Minibinder design against a Fusibacter dTTP/UTP pyrophosphatase

A phenylalanine on one helix of the target, a dTTP/UTP pyrophosphatase from an unclassified Fusibacter, marks this site. Beside it lie other hydrophobic side chains, an acidic loop and a strand with backbone free to pair. All structures and outcomes here are computed predictions, and none has been checked by experiment.

Target sequence: MMRLVLASKSPRRKELLGLIASDFIVKSAETPEIILPTDEPHIAVMALAFEKAKVVQETCEKDSLVIGADTIVYCGEYMGKPKDKEDARRMLKLLSGNVHRVLTGFCVYQAGTNRKIVDYSETTVRMKVLSDAEIDGYIESGEPMDKAGAYGIQGKGALFIKHIEGDFHSVMGLPVNKLYETLNRHFK

The starting design, a 65-residue minibinder and the first template: MSAKLIQEVSSEGGITRWLEYHFDPETRLLYVLLYEDEDGDVVAIDFDIYKAEDVDPEILRAITQ

Predicted structure:
């Protein structure tokens, strides 16, 4: 198997990729800002994942498989990681009692070539109505601050989720089945 | 509101490929994806982003019609 490089510092993505491969390199670089499409979140996550893999592959050994990924929560607006606690509170109030979309894009880029695969997974999530006390307590735990939409489906955030339709691992940050199939079909 | 155009490229040997053009009139960016379908396995095998001014006007008109 070609050498795998994870173009992400996310602890969740490291854990998830570990289900597919026991040995891989973690490498990240500053990615250029890109302008996201106004109302096509699936294109947005694919673009972000592609750009991450593209930048990182430039510094990798030829034929390394570089995996970029990005996760967006969409509920009338794009929600990335909260900038601060007030932003986390704003996001959680918008998600409270609503159905929202979680999209994770990924790119497998064969370094030093033009060969790449880009794909995404979309999951629908229903959050229960949150009290102000639940929101404040959750923010004080610190769990929201490194997660798109200011929550994690794993951990304490699990207590807020009434239903999902889609891929649980994609909501965590990496659609491992789709990625596994992509690697086997296109890069074995 | 984004506009979309699909242009078939090839259909040979059980593999179908097409281009999808996604134009965002607010940002004036064009996203071009090359998709491949092999036995129901649909993935993008190429991804590019262009500014509207760098794109053939005939293509832009086709997308926005």
């Amino acid at each position: 198997m070609m050498r795998l490089v994870l173009a992400s510092k996310s602890p969740r993505r490291k854990e998830l990729l570990g289900l597919i491969a026991s040995d891989f390199i973690v490498k990240s670089a500053e990615t250029p800002e890109i302008i996201l499409p106004t109302d096509e979140p699936h294109i947005a996550v694919m673009a972000l994942a592609f750009e991450k893999a593209k930048v990182v592959q430039e510094t990798c050994e030829k034929d390394s498989l570089v995996i970029g990924a990005d996760t967006i929560v969409y509920c009338g607006e794009y929600m990335g990681k909260p900038k601060d606690k007030e932003d986390a509170r704003r996001m959680l109030k918008l998600l409270s009692g609503n159905v929202h979309r979680v999209l994770t894009g990924f790119c497998v880029y064969q370094a030093g070539t033009n060969r790449k695969i880009v794909d995404y997974s979309e999951t629908t999530v229903r959050m229960k109505v949150l009290s102000d006390a639940e929101i404040d307590g959750y923010i004080e735990s610190g769990e929201p601050m490194d997660k798109a939409g200011a929550y994690g489906i794993q951990g304490k955030g699990a207590l807020f989720i009434k239903h999902i339709e889609g891929d649980f691992h994609s909501v965590m940050g990496l659609p491992v089945n789709k990625l596994y199939e992509t690697l086997n079909r296109h890069f074995k | 509101m984004s506009a979309k155009l699909i242009q078939e490229v090839s259909s040979e040997g059980g593999i179908t490929r097409w281009l999808e053009y996604h134009f965002d009139p607010e940002t004036r960016l064009l996203y071009v994806l090359l998709y491949e379908d092999e036995d129901g396995d649909v993935v993008a095998i190429d991804f590019d982003i262009y500014k509207a001014e760098d794109v053939d006007p005939e293509i832009l008109r086709a997308i926005t019609q």

The binder presents a beta sheet. Its fourth strand pairs with the target through the backbones of binder A44 and target V118, and ends near target F50. Its second and third strands meet the target loop running from I35 to E40. Each mutant is compared with the template, meaning the best design so far.

The first mutant is L33Y/E38L. Binder L33, on the third strand, rests against target I43 and M46, while binder E38 only grazes target R185. With these mutations, the binder likely ranks far below the template. Y33 keeps the same partners and the backbone of L38 hydrogen-bonds to target R185, but binder H22 loses target E40 and binder S2 its bond to target D39. The larger ring may push the sheet away from the loop, though removing an acid near an arginine could also contribute.

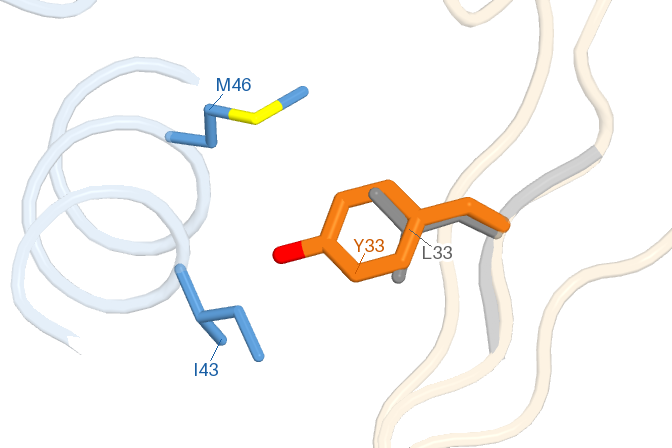
Binder L33Y beside target I43 and M46, with the old side chain gray, the new one orange and target residues blue. In every panel, a dashed line is a polar contact in that particular model; some don't hold up in repeat predictions, and the text doesn't count them.

A44Q/D46E changes the alanine paired with target V118 and the aspartate that forms a salt bridge with target K116. The predicted outcome is a large loss of affinity. Both interactions survive, yet binder L33 loses target M46 and binder D41 stops packing on target R185. The longer side chains perhaps disturb how the sheet sits.

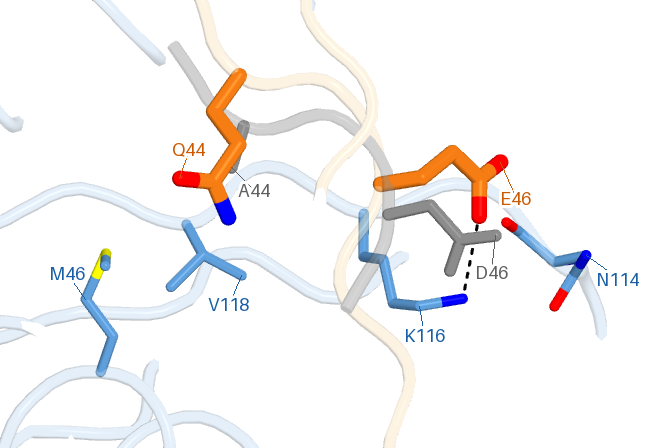
Binder A44Q/D46E with target M46, N114, K116 and V118.

In D41W/F47A, the original aspartate bonds to target R185 and H186, and the phenylalanine lies against target M46, A47 and F50. In the model, this pair strongly disfavors binding. W41 still leans on target R185 but makes neither polar bond, and binder A47 reaches only target F50. Losing the ring probably leaves the hydrophobic patch poorly covered, although the two effects cannot be separated.

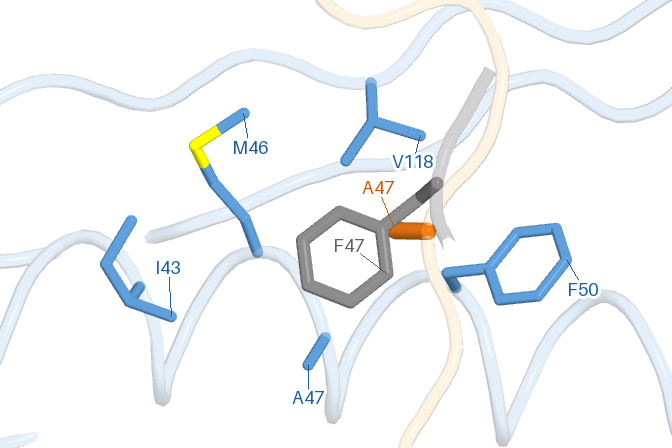
Binder F47A with target I43, M46, A47, F50 and V118.

H22G/E26A alters a second-strand histidine that hydrogen-bonds to target E40 and packs against it and target I43, along with a loop glutamate touching target T38. This variant is predicted to be a much worse binder than the template. Neither new residue holds a contact, and binder S2, D24 and Y31 each lose a hydrogen bond to the target loop. Binder K4 now pairs with target E40, but binder E20 comes close to that same negative charge. The histidine plausibly organizes this polar network, and glycine may also loosen the strand.

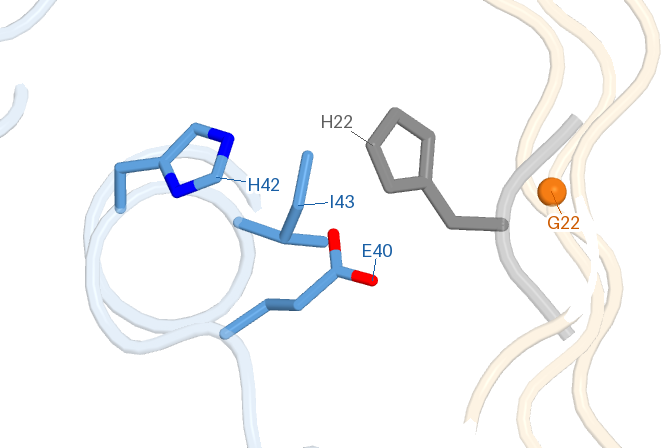
Binder H22G with target E40, H42 and I43.

D46K/F47Y reverses the charge facing target K116 and adds a hydroxyl to the ring lying on target M46, A47 and F50. Applied to the template, it is expected to disfavor binding heavily. Y47 keeps those partners, adds target V118 and hydrogen-bonds to the backbone of target A47, while K46 hardly reaches target K116. Trading a salt bridge for two neighboring positive charges is the likelier cause, so tyrosine's own effect remains unknown.

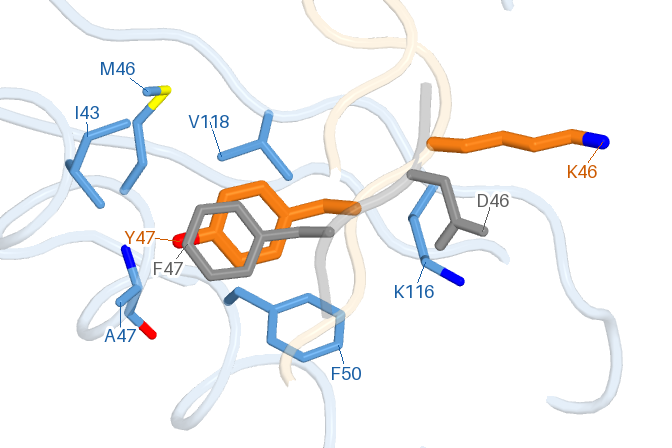
Binder F47Y/D46K with target M46, A47, F50, K116 and V118.

V43Y/F47W enlarges two fourth-strand residues, the valine on target I117 and the phenylalanine on the target helix. With this pair, the binder likely ranks below the template. Y43 adds target H186, and W47 reaches target I34 and hydrogen-bonds to target E51. However, W47 gives up target M46, as does binder L33, and binder I45 loses target I117. The larger rings seem to gain outlying contacts at the expense of central ones.

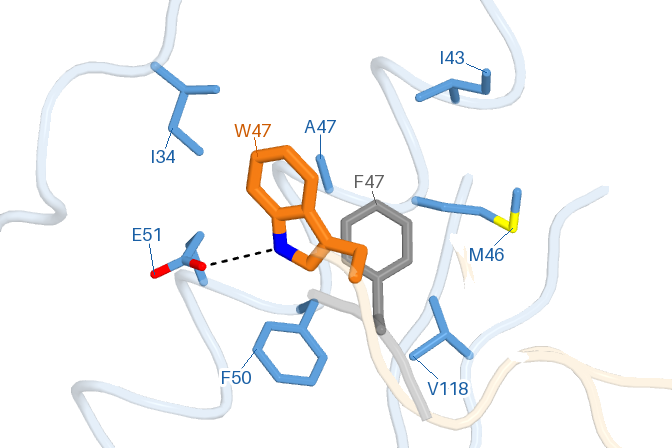
Binder F47W with target I34, M46, A47, F50 and E51.

M1G/S2T/V43A changes a methionine that brushes target D39, a serine hydrogen-bonded to target D39 and E40, and the valine on target I117. The model predicts a gain of affinity. T2 keeps the bond to target D39 and packs against target E40, which now forms a salt bridge with binder K4. Binder A43 touches target D119 instead of I117, and binder E26 gains a bond to target T38. A smaller side chain may let the strands settle together, but no single mutation can take the credit. This mutant becomes the template.

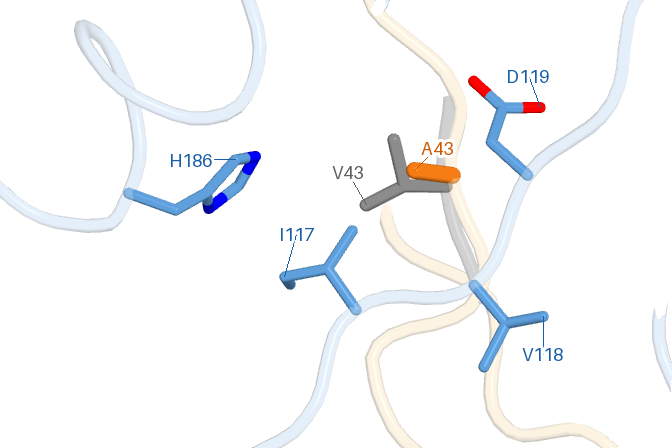
Binder V43A with target I117, V118, D119 and H186.

T2N/E26Q/I45L makes modest substitutions at the threonine on target D39 and E40, the glutamate on target T38 and the isoleucine on target I117. Together they are computed to work strongly against binding. N2 bonds to target E40 and the backbone of T38 in place of D39, and binder H22 no longer packs on target E40. Q26 keeps a hydrogen bond and L45 keeps its partner. These small shifts do not readily explain so large a loss.

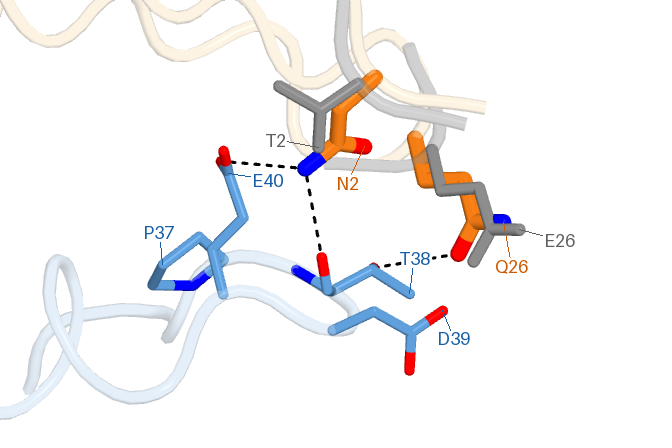
Binder T2N/E26Q with target P37, T38, D39 and E40.

In D24T/Y35L, the aspartate hydrogen-bonds to both the backbone and side chain of target T38, whereas the tyrosine barely meets target M46. In the prediction, this variant looks far worse than the template. It has no reliable pose, so its contacts cannot be read. Threonine may be unable to reproduce the carboxylate's grip on the loop, though the tyrosine could matter to the binder's fold.

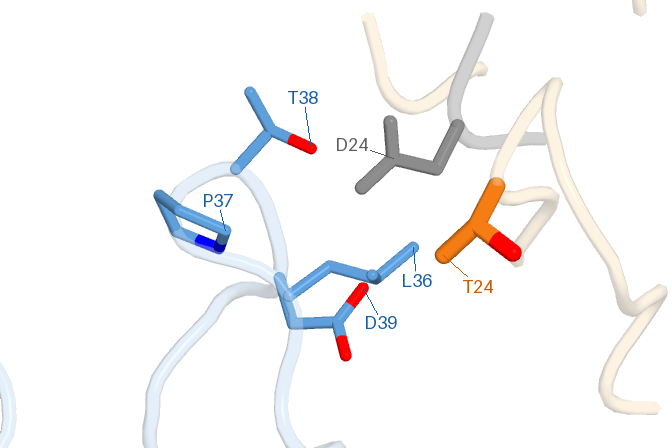
Binder D24T with target L36, P37, T38 and D39.

T27S/Y31H/L33P replaces a threonine on target I35, a tyrosine on target P37 and I43, and the leucine on target I43 and M46. Applied to the template, the set sharply disfavors predicted binding. The pose shifts, all three positions lose steady contact, and binder T2 and K4 let go of the acidic loop. Hydrophobic surface is lost, and proline, lacking a backbone NH, probably disrupts the third strand.

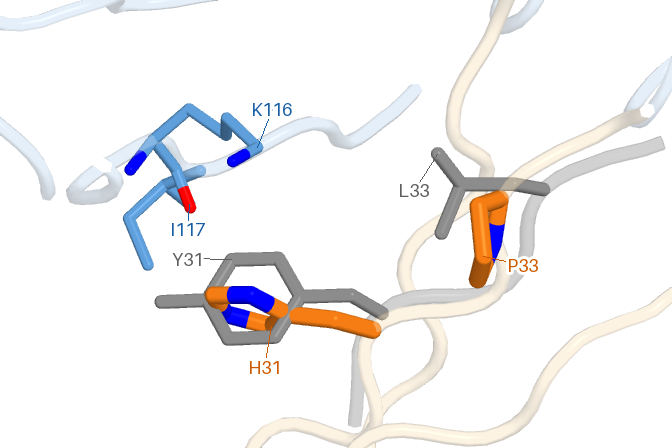
Binder Y31H/L33P with target K116 and I117, the old binder laid onto the new pose.

Y35F/I45E changes the tyrosine at the fringe of target M46 and the isoleucine resting on target I117. With these changes, the binder is expected to rank below the template. F35 remains peripheral, and E45 only skims target K116 and I117. The likely cost is exchanging hydrophobic packing for a charge that finds no salt bridge.

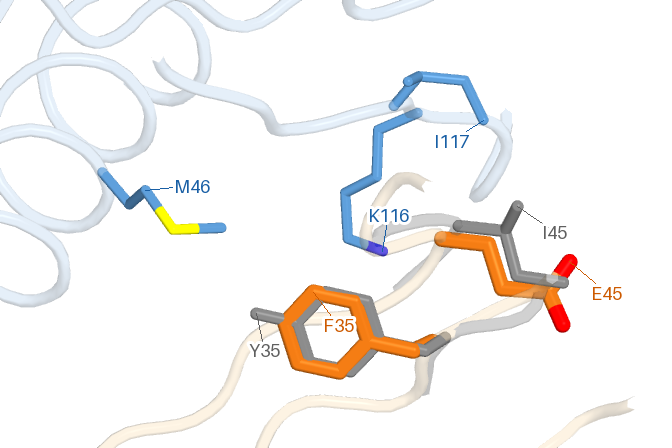
Binder I45E/Y35F with target M46, K116 and I117.

E38D/D41N concerns two acids that both form salt bridges with target R185 in the current template. The predicted result is higher affinity. The shorter D38 keeps its bridge, while neutral N41 simply packs against the arginine. One acid may be enough here, and removing the second could ease repulsion within the binder. Both mutations are carried into the new template.

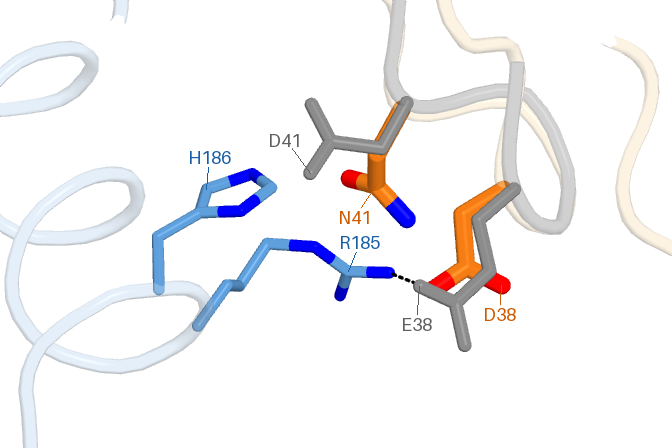
Binder D41N/E38D with target R185 and H186.

T2S/G13D/N41D restores starting residues in place of the threonine on target D39 and E40 and the asparagine on target R185, and changes a loop glycine with no steady target contact. The combination disfavors binding in the model. S2 regains its bond to target E40 and D41 its salt bridge, but binder K4 loses its bridge to target E40, and D13 makes no lasting contact. This fits a preference for T2 and N41, although an effect of D13 on its own loop cannot be excluded.

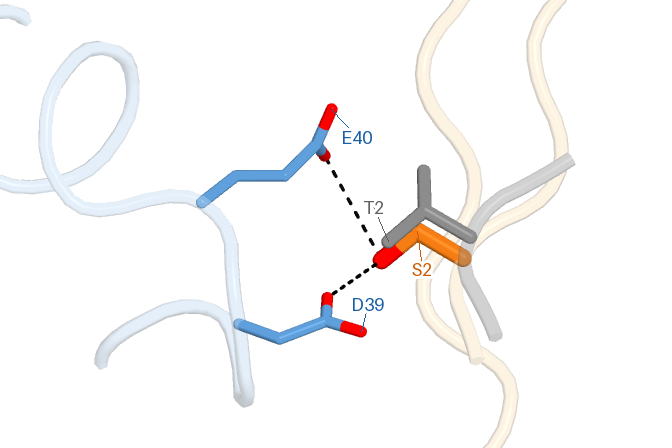
Binder T2S with target D39 and E40.

T27L/N41W/F47E alters the threonine on target I35, the asparagine on target R185 and the phenylalanine on target M46, A47, F50 and V118. The variant is modelled as a much poorer binder than the template. No dependable pose emerges. Putting a carboxylate on the hydrophobic patch is the obvious suspect, though W41 has now appeared in two large predicted losses.

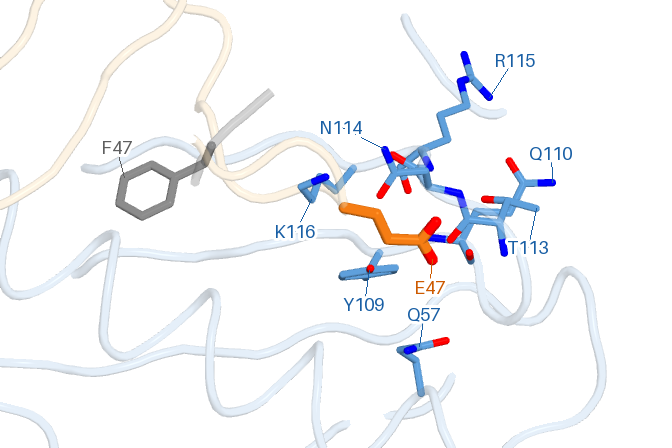
Binder F47E laid onto the earlier design's pose, with target residues including Y109, N114, R115 and K116.

D48E/I63V changes a fourth-strand aspartate and an isoleucine in the binder's helix, neither in steady contact with the target. Applied to the template, it is predicted to leave binding about the same. V63 stays out of the interface, while the longer E48 forms a salt bridge with target K116. That lysine already has binder D46 as a partner, so a second acid may add little. The template is unchanged.

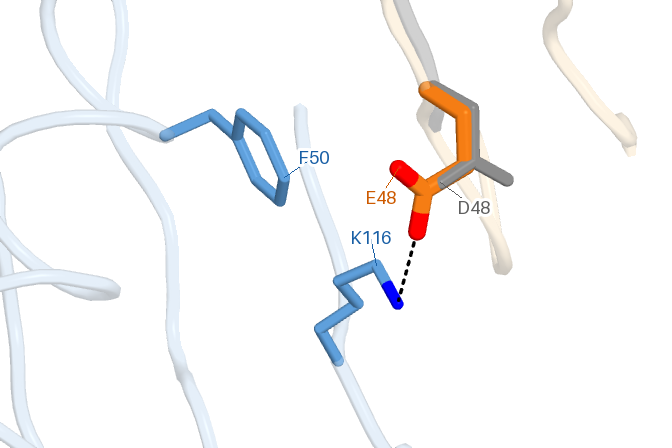
Binder D48E with target F50 and K116.

K4R/L33V/A43G changes the lysine bridging to target E40, the leucine on target I43 and M46, and the alanine on target D119. With this set, the binder likely falls far below the template. R4 loses the bridge, V33 reaches only target M46, and G43 scarcely touches target D119. Binder A44 trades its pairing with target V118 for a bond to target D119, and binder L29 leaves target I35. The smaller residues may let the sheet slip, with glycine making its edge more flexible.

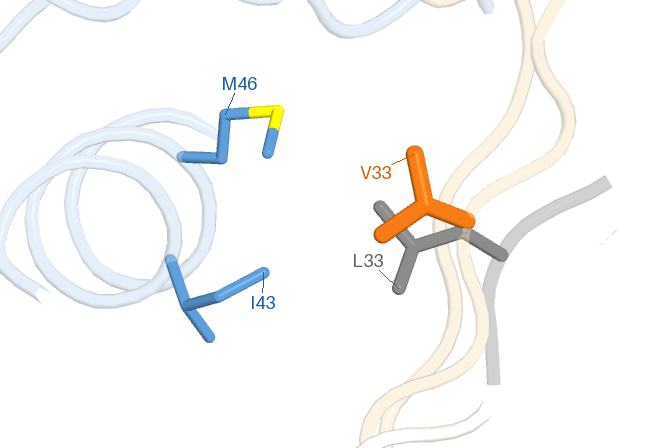
Binder L33V with target I43 and M46.

T27F/A43I/I45A enlarges the residues touching target I35 and D119 and trims the one on target I117. The prediction is a steep loss of affinity. The model cannot place this binder with confidence, so there are no contacts to explain the result. Crowding at positions 27 and 43 and lost packing at 45 are all plausible.

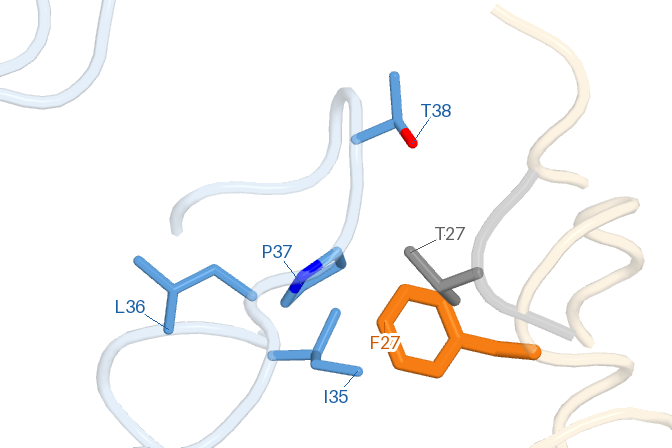
Binder T27F laid onto the earlier design's pose, with target I35, L36, P37 and T38.

The best design overall carries M1G/S2T/E38D/D41N/V43A. It is predicted to bind better than the start, and its interface is modelled with confidence.

Final sequence: GTAKLIQEVSSEGGITRWLEYHFDPETRLLYVLLYEDDDGNVAAIDFDIYKAEDVDPEILRAITQ

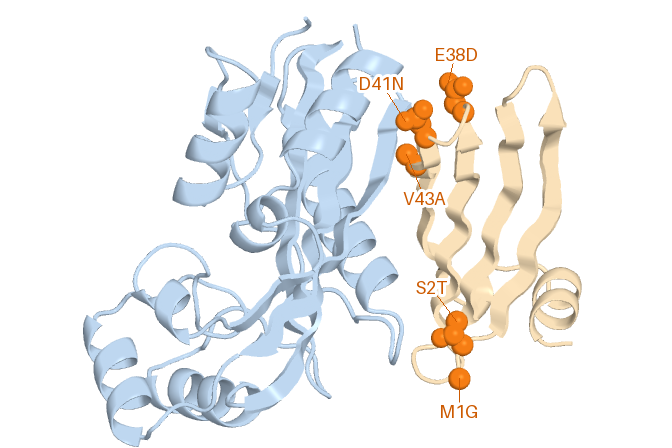
The final complex, with the target pale blue, the binder pale orange and side chains that differ from the start as orange spheres.

The predictions favor a sheet that covers the target's hydrophobic patch with closely fitting side chains. That means binder F47 on target M46, A47, F50 and V118, binder L33 on target I43 and M46, and binder Y31 on target P37 and I43, with binder T27 and L29 against target I35. Along the paired strand, they favor alanine at binder 43 and 44, preserving the backbone bond to target V118, and isoleucine at 45 against target I117.

Around that core, the favored polar partners are binder T2, K4 and H22 for target D39 and E40, binder D24 for target T38, and binder D46 for target K116. At target R185, the model prefers one acid, binder D38, beside a neutral N41.

The predictions argue against charge at binder 45 or 47, lysine at 46, glycine or proline in the contacting strands, and bulkier residues at 27, 33, 41, 43 and 44. Every mutant combines several changes, so these preferences are inferences, and an added contact does not by itself signal better predicted binding.